Scientist: The target is a peptidase S26 domain-containing protein from Actinomycetota. Its site consists mostly of strands, with a helix and several loops alongside.

The target sequence is: MCVNSNFWCEYISHESETTAGLTRIRLMAKYASMVVEGDSMAPTYNAGDWLAGRWARYKLTGAHRIKVGNVIVIEREEQPGIFYVKRVTQTRTSGGHMPTIYVSSDNPAGTDSRQWGWIPITSVRAKIWFRFKRA

The starting design, an 88-residue minibinder, is: DDNRPKESLIFLVESKVSEKLKNKIEKDIRKDPKAEDAALAVDGDRLVVFFPVRDEEEKEEVVKVIEKVLKKYGLKAQKYLFSSVVTQ

Here is the predicted structure of the unmutated complex.
Amino acid sequence: MCVNSNFWCEYISHESETTAGLTRIRLMAKYASMVVEGDSMAPTYNAGDWLAGRWARYKLTGAHRIKVGNVIVIEREEQPGIFYVKRVTQTRTSGGHMPTIYVSSDNPAGTDSRQWGWIPITSVRAKIWFRFKRA
Amino acid sequence: DDNRPKESLIFLVESKVSEKLKNKIEKDIRKDPKAEDAALAVDGDRLVVFFPVRDEEEKEEVVKVIEKVLKKYGLKAQKYLFSSVVTQ
């Protein structure tokens, strides 16, 4: 029996590989929701907004590719465990090398590729599909 | 704060669903005020339904609404309840 409101524990057993709460985040399967904490995407998304999307590995080609204008979640190698919501403003394919993206905060005060430079595509954790609530 | 969602209810429909059928399902789900905030996407050919729930009572009501509509179209779905990931 699951504790709290987790009457749907079936998905957890399929993906469990460790001991910590971080494993539960990874066990949320391919589709998940996110809560915005900061203001870097204001006024498009505000603190407290709920977003939903697809957690997967993304590429610049194929059916589930990342395109300019997409809103995505990234996790930088330099800051593991921290998820950022950003907008893709440019993409770059380098022959034989890992594709990269240039990302922007919709709020000019937010941190983005102006500080980070080009981001490897492997840092993308999710593509955002919906916002449920306006803060 | 009591008005804010606490968890996300996700339905993953077991059968293939076209974009055209998704639009019909979305319209029917949203006709019920209890489920008007539902968001639907087709990933490949699988329909995914998202609903942000505030409490257990809302979850039970919304599940009934969504399952009734899916049953109208002969569809079954796996249900999941997730806590959200925090993003900056």
């Amino acid at each position: 029996m699951c504790v709290n409101s987790n009457f749907w524990c079936e998905y957890i057993s399929h993906e469990s590989e460790t001991t910590a709460g971080l494993t539960r985040i990874r066990l949320m399967a391919k589709y998940a929701s996110m809560v915005v904490e900061g203001d870097s995407m204001a006024p498009t998304y505000n603190a407290g907004d709920w977003l939903a999307g697809r957690w997967a590995r993304y590429k610049l080609t194929g059916a589930h590719r990342i395109k300019v204008g997409n809103v995505i979640v990234i996790e930088r190698e330099e800051q593991p465990g921290i998820f950022y919501v950003k907008r893709v403003t440019q993409t770059r394919t380098s022959g034989g090398h890992m594709p990269t993206i240039y990302v922007s905060s919709d709020n000019p005060a937010g941190t983005d590729s102006r500080q980070w430079g080009w981001i490897p595509i492997t840092s993308v954790r999710a593509k955002i599909w919906f916002r449920f609530k306006r803060a | 704060d009591d008005n804010r969602p606490k968890e996300s209810l996700i339905f993953l429909v077991e059968s293939k669903v076209s974009e055209k059928l998704k639009n019909k399902i979305e319209k029917d789900i949203r006709k019920d005020p209890k489920a008007e905030d539902a968001a639907l996407a087709v990933d490949g050919d699988r329909l995914v339904v998202f609903f942000p729930v505030r409490d257990e009572e809302e979850k039970e009501e919304v599940v009934k609404v969504i399952e009734k509509v899916l049953k109208k179209y002969g569809l079954k779905a796996q249900k999941y309840l997730f806590s959200s990931v925090v993003t900056q």

How do they fit together?

Colleague: The binder lays its sheet against aromatic target residues, including Tyr31, Trp129 and Phe130, while its tail makes backbone hydrogen bonds with the target. All structures and binding changes here come from a model's predictions, not from measurements. Each design is built on and compared with the best so far, the incumbent.

Scientist: Binder Pro52, in strand 3, rests on target Phe132. What does Pro52→Ile do?

Colleague: It is predicted to weaken binding, so proline stays. Isoleucine touches target Trp50 as well as Phe132, but binder Pro5 loses its packing and backbone hydrogen bond with Trp50. The branched side chain may crowd that corner.

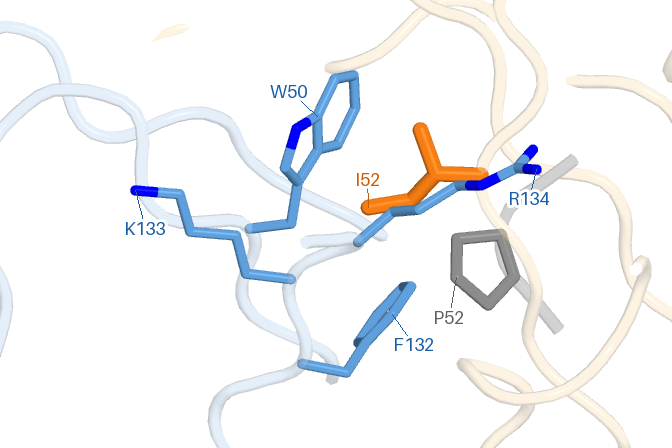
Pro52→Ile, with the old side chain gray, the new one orange, and target Trp50, Phe132, Lys133 and Arg134 blue. In every panel, a dashed line is a polar contact in that particular model; the text counts only contacts that most of the models share.

Scientist: What about Ala41→Leu with Lys79→Ile? The alanine, in strand 2, meets target Trp129 and Phe130, and the lysine, in strand 4, meets target Trp8.

Colleague: Predicted affinity is about the same, and neither is kept. Leucine has alanine's partners, while isoleucine lies against target Ile12 and His14, pairing backbones with Ile12. The pose shifts and binder Asp43 loses target His64 and Trp129, so gains and losses may cancel.

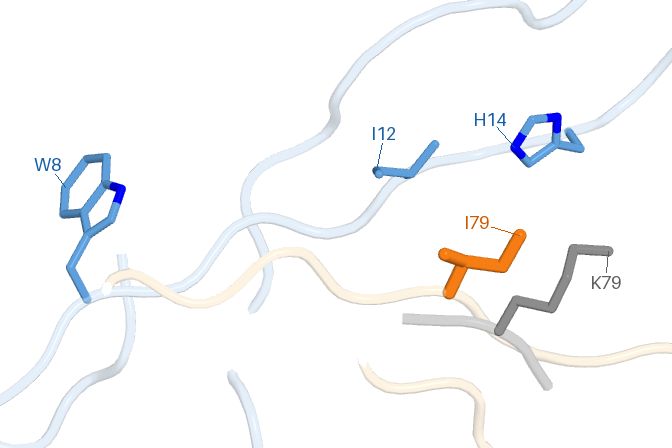
Lys79→Ile with target Trp8, Ile12 and His14.

Scientist: Binder Asp43, in strand 2, forms salt bridges with target Lys30 and Arg54, hydrogen-bonds to Tyr31 and His64, and touches Trp129. How does Asp43→Arg fare?

Colleague: It comes out behind in the prediction and is dropped. In a shifted pose, arginine retains only the Trp129 contact. A positive charge probably suits this basic patch poorly.

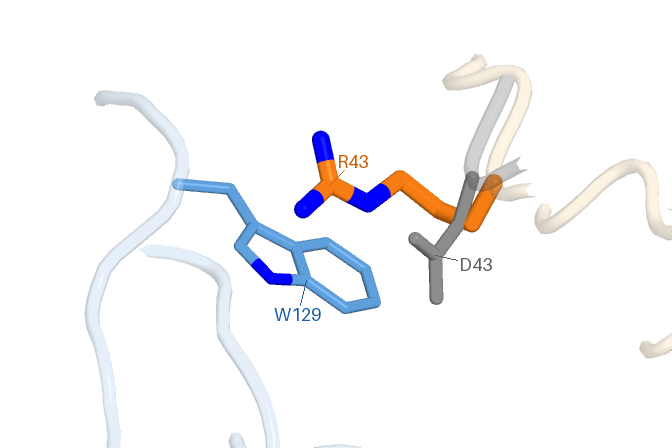
Asp43→Arg beside target Trp129, with the old binder laid onto the new pose.

Scientist: Binder Phe82, in strand 4, sits against target Tyr11 and Met28. What happens with Phe82→Thr?

Colleague: Predicted affinity increases greatly, making this the incumbent. Threonine only grazes Tyr11, but the binder resettles: its Asp37 gains a salt bridge with target Lys133, and its Asp43 packs against target Arg54, although some hydrogen bonds go. Removing the bulky ring may permit a better overall fit.

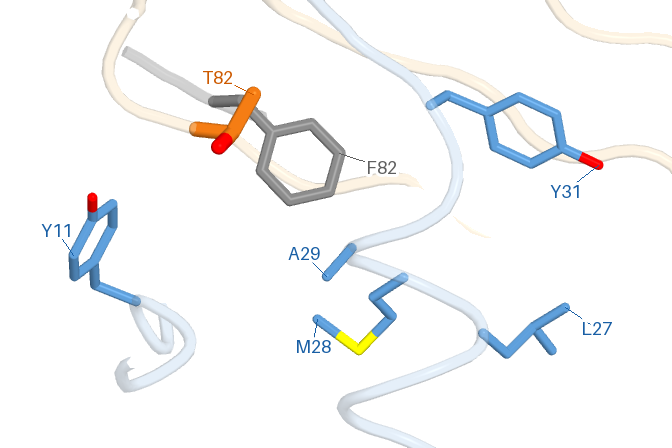
Phe82→Thr with target Tyr11, Leu27, Met28, Ala29 and Tyr31.

Scientist: With Thr82 in place, what about Ala41→Tyr, where alanine contacts target Trp129 and Phe130?

Colleague: It is predicted to be tolerated without a gain, so alanine stays. Tyrosine meets the same rings, while binder Phe50 loses target Phe130 as the pose shifts. Like leucine, it seems to add bulk without finding new partners.

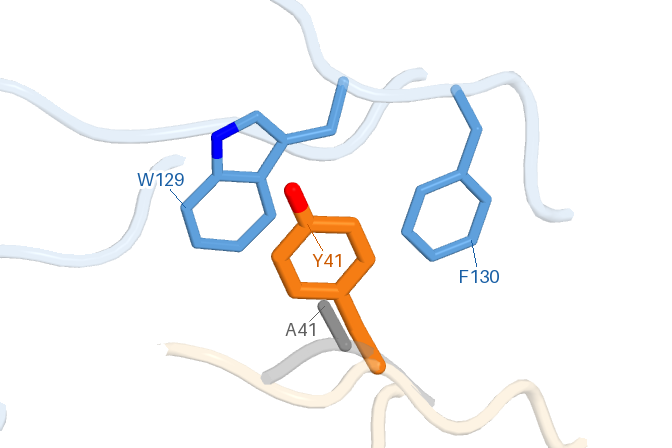
Ala41→Tyr with target Trp129 and Phe130.

Scientist: Binder Asp43 now has a salt bridge to target Arg54 and a hydrogen bond to Tyr31, and packs against both and Trp129. What does Asp43→Gln give?

Colleague: It is expected to reduce affinity sharply, and the incumbent stands. Glutamine preserves the packing but loses both polar interactions. Together with the arginine result, this suggests that the carboxylate is what matters.

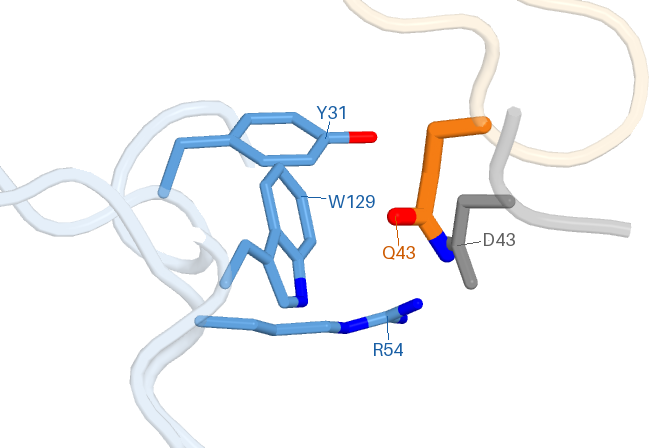
Asp43→Gln with target Tyr31, Arg54 and Trp129.

Scientist: And Asp37→Lys, in a binder loop where aspartate pairs with target Lys133?

Colleague: That is predicted to be highly damaging, so aspartate remains. The new lysine still touches Lys133, but the salt bridge is gone. Replacing attraction with like charges is the likely cost.

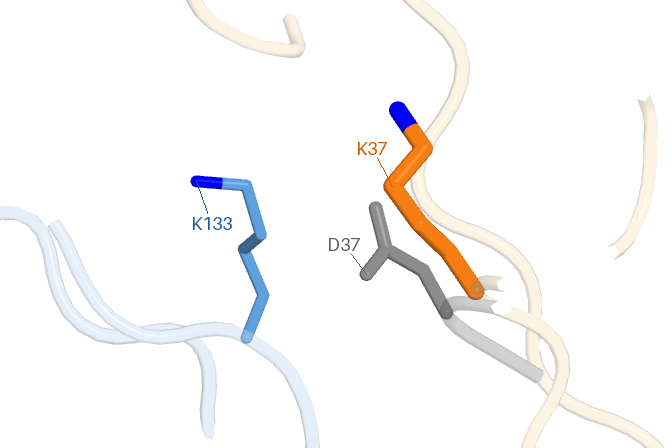
Asp37→Lys beside target Lys133.

Scientist: Binder Pro52 now touches target Trp50, Phe132 and Lys133, and Val86 in the binder's tail touches target Glu37. How do Pro52→Ala and Val86→Lys do together?

Colleague: They are predicted to strengthen binding, and both join the incumbent. Alanine keeps Trp50 and Lys133, lysine lies along target Val35 and Glu37, and the shifted pose brings binder Ser8 onto Trp50. A small residue may ease the fit, and a positive charge may suit Glu37, but neither mutation can be credited alone.

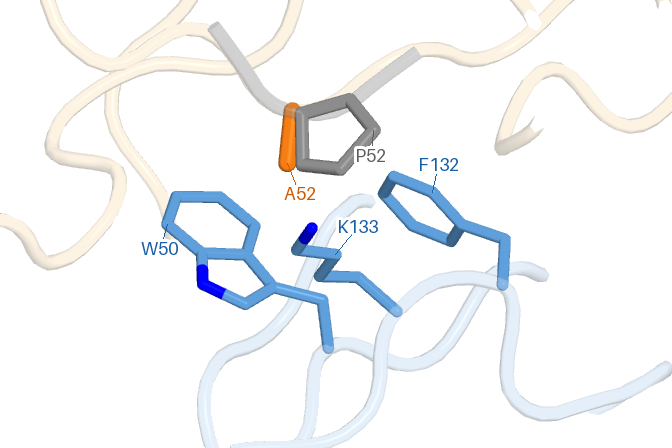
Pro52→Ala with target Trp50, Phe132 and Lys133.

Scientist: Binder Phe50, in strand 3, nestles among target Tyr31, Ala52, Trp129 and Phe132. What about Phe50→Trp?

Colleague: It comes out level in the prediction, so phenylalanine stays. Tryptophan keeps those partners and adds target Phe130 and a hydrogen bond to the backbone of target Ala32. Binder Arg46 also ends up near the like-charged target Arg54, which might offset those additions.

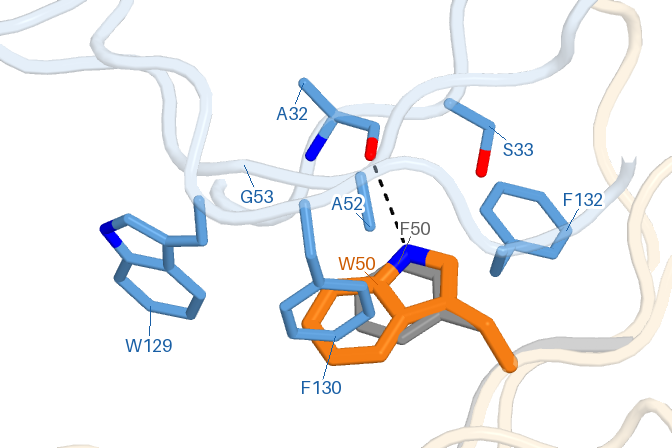
Phe50→Trp with target residues including Ala32, Ala52, Trp129, Phe130 and Phe132.

Scientist: Binder Glu14, in strand 1, just brushes target Leu27. What does Glu14→Asp change?

Colleague: Predicted affinity hardly moves, and the mutation is left out. The shorter aspartate has no lasting target contact, and packing rearranges elsewhere as the pose shifts. There was probably little to lose here.

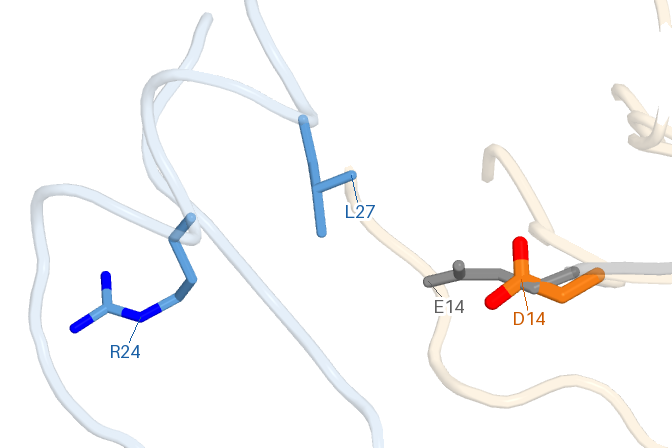
Glu14→Asp with target Arg24 and Leu27.

Scientist: What about Asp43→Tyr with Phe50→Val? The aspartate engages target Tyr31, Arg54 and Trp129, and the phenylalanine target Tyr31, Ala52, Trp129 and Phe132.

Colleague: This design falls far behind in the prediction and is discarded. The pose moves, leaving tyrosine with only Trp129 and valine with only Phe132. Both the lost salt bridge and the reduced aromatic packing could contribute. Since other replacements of Asp43 already fare poorly, valine's share is uncertain.

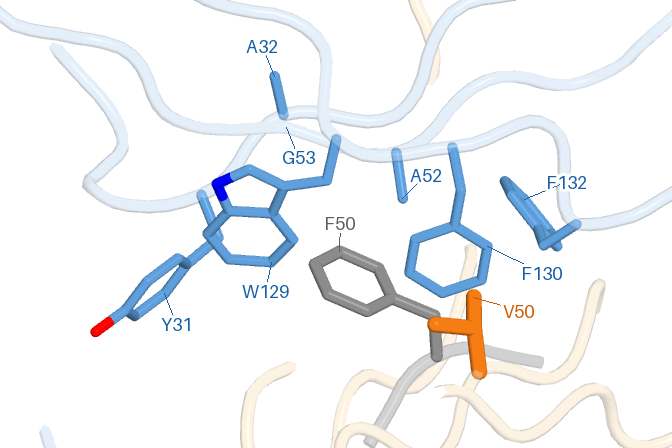
Phe50→Val with target residues including Tyr31, Ala52, Trp129 and Phe132.

Scientist: Binder Arg46, in strand 3, has only glancing contact with target Leu27 and Tyr31. How does Arg46→Phe compare?

Colleague: It is expected to leave affinity about unchanged and is not adopted. The ring settles on Leu27, while other packing contacts come and go. Extra hydrophobic contact here appears to offer little.

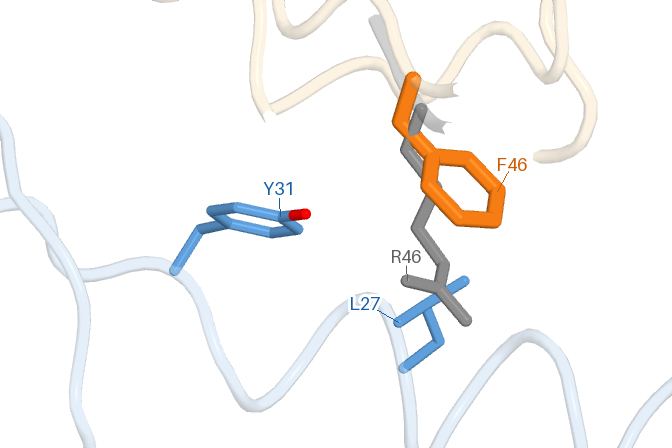
Arg46→Phe with target Leu27 and Tyr31.

Scientist: In the same strand, binder Phe51 skims target Phe132. What about Phe51→Tyr?

Colleague: The prediction is essentially a tie, so the incumbent holds. Tyrosine makes equally faint contact with Phe132, and its hydroxyl apparently finds no target partner.

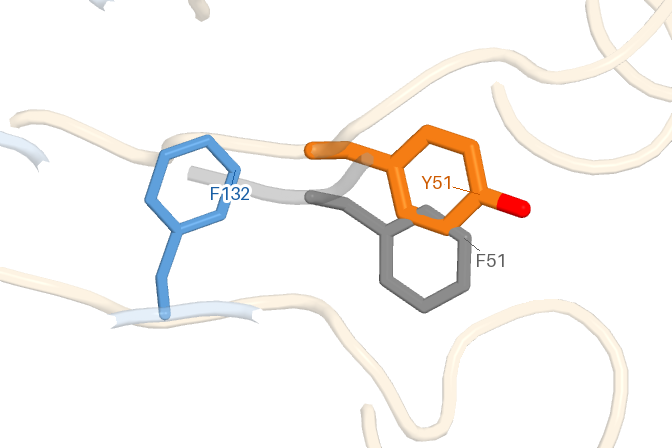
Phe51→Tyr beside target Phe132.

Scientist: Binder Pro5, in a loop, touches target Trp50 and Lys133, and binder Tyr80, in strand 4, touches target Met28. What follows from Pro5→Ile with Tyr80→Leu?

Colleague: Predicted affinity decreases steeply, and neither is carried forward. Isoleucine keeps only Trp50, leucine has no stable target contact, and binder Ala52 loses Trp50 and Lys133. Proline's rigidity or tyrosine's reach may matter, but this design cannot separate them.

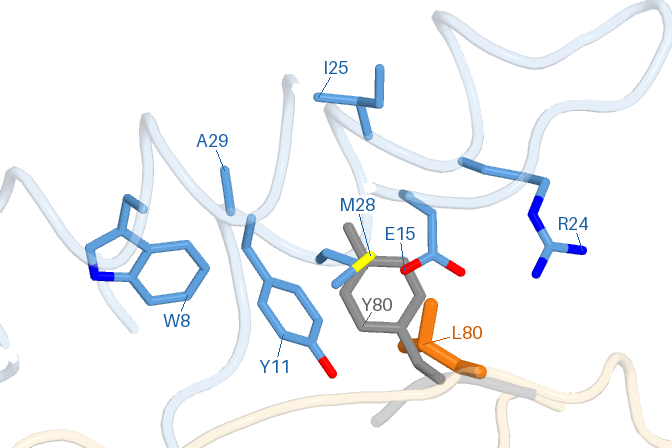
Tyr80→Leu with target residues including Trp8, Tyr11 and Met28.

Scientist: What does Arg46→Asp do, given the arginine's light contact with target Leu27 and Tyr31?

Colleague: It is expected to enhance affinity, and this design becomes the incumbent. In a shifted pose, aspartate forms a salt bridge with target Lys30 and both hydrogen-bonds to and packs against Tyr31. Phenylalanine also removes the positive charge but brings no predicted gain, so the new polar interactions are the likelier cause.

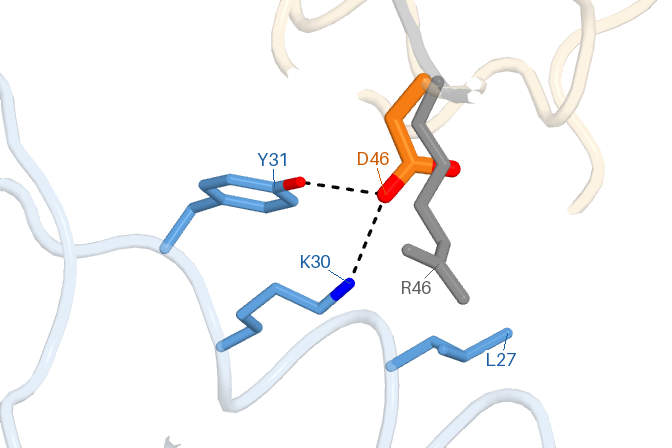
Arg46→Asp with target Leu27, Lys30 and Tyr31.

Scientist: Binder Lys6, in strand 1, scarcely reaches target Trp50. How about Lys6→Trp?

Colleague: It is predicted to weaken binding, so lysine stays. The new ring lies against Trp50, but binder Pro5 loses that contact and binder Ser83 loses a hydrogen bond to the backbone of target Ser33. Tryptophan may displace interactions more useful than its own.

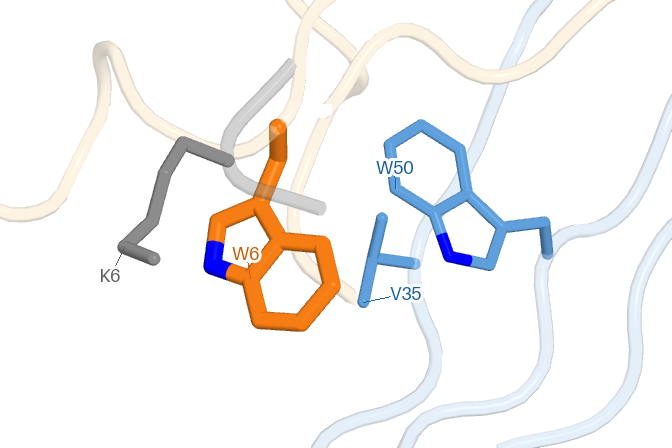
Lys6→Trp with target Val35 and Trp50.

Scientist: Which design is best overall?

Colleague: The one carrying Arg46→Asp, Pro52→Ala, Phe82→Thr and Val86→Lys. It comes out far ahead of the start in the prediction, with a confidently modelled interface.

Its sequence is: DDNRPKESLIFLVESKVSEKLKNKIEKDIRKDPKAEDAALAVDGDDLVVFFAVRDEEEKEEVVKVIEKVLKKYGLKAQKYLTSSVKTQ

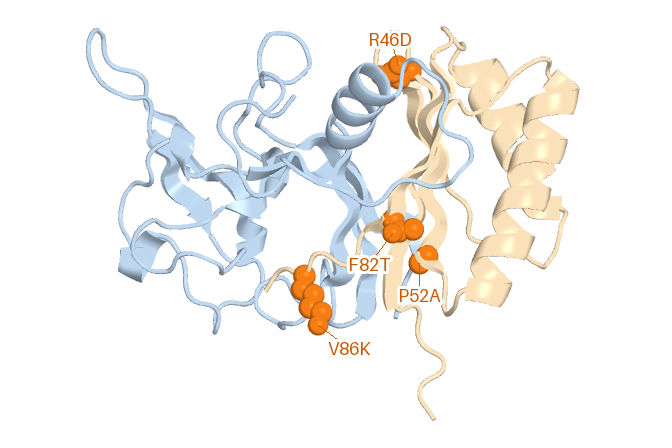
The whole final complex, with the target pale blue, the binder pale orange, and side chains that differ from the start as orange spheres.

Scientist: So what does this target want from a binder?

Colleague: The predictions favor acidic side chains facing its basic residues: binder Asp37 at target Lys133, Asp43 at target Arg54, and Asp46 at target Lys30, with the latter two also hydrogen-bonding to target Tyr31. An aromatic residue at binder position 50 fills the patch around target Trp129, Phe130 and Phe132, and alanine suffices at position 41.

They also favor threonine over bulky phenylalanine at binder position 82 and, as a pair, a small Ala52 with Lys86, which forms a salt bridge to target Glu37 in the final model. The binder's tail holds backbone hydrogen bonds through residues 85, 87 and 88, though no mutation tests those positions.

The changes to avoid in the binder, according to the predictions, are reversing the charge at 37, giving up the carboxylate at 43, replacing Pro5 and Tyr80 together, and crowding target Trp50 with isoleucine at 52 or tryptophan at 6.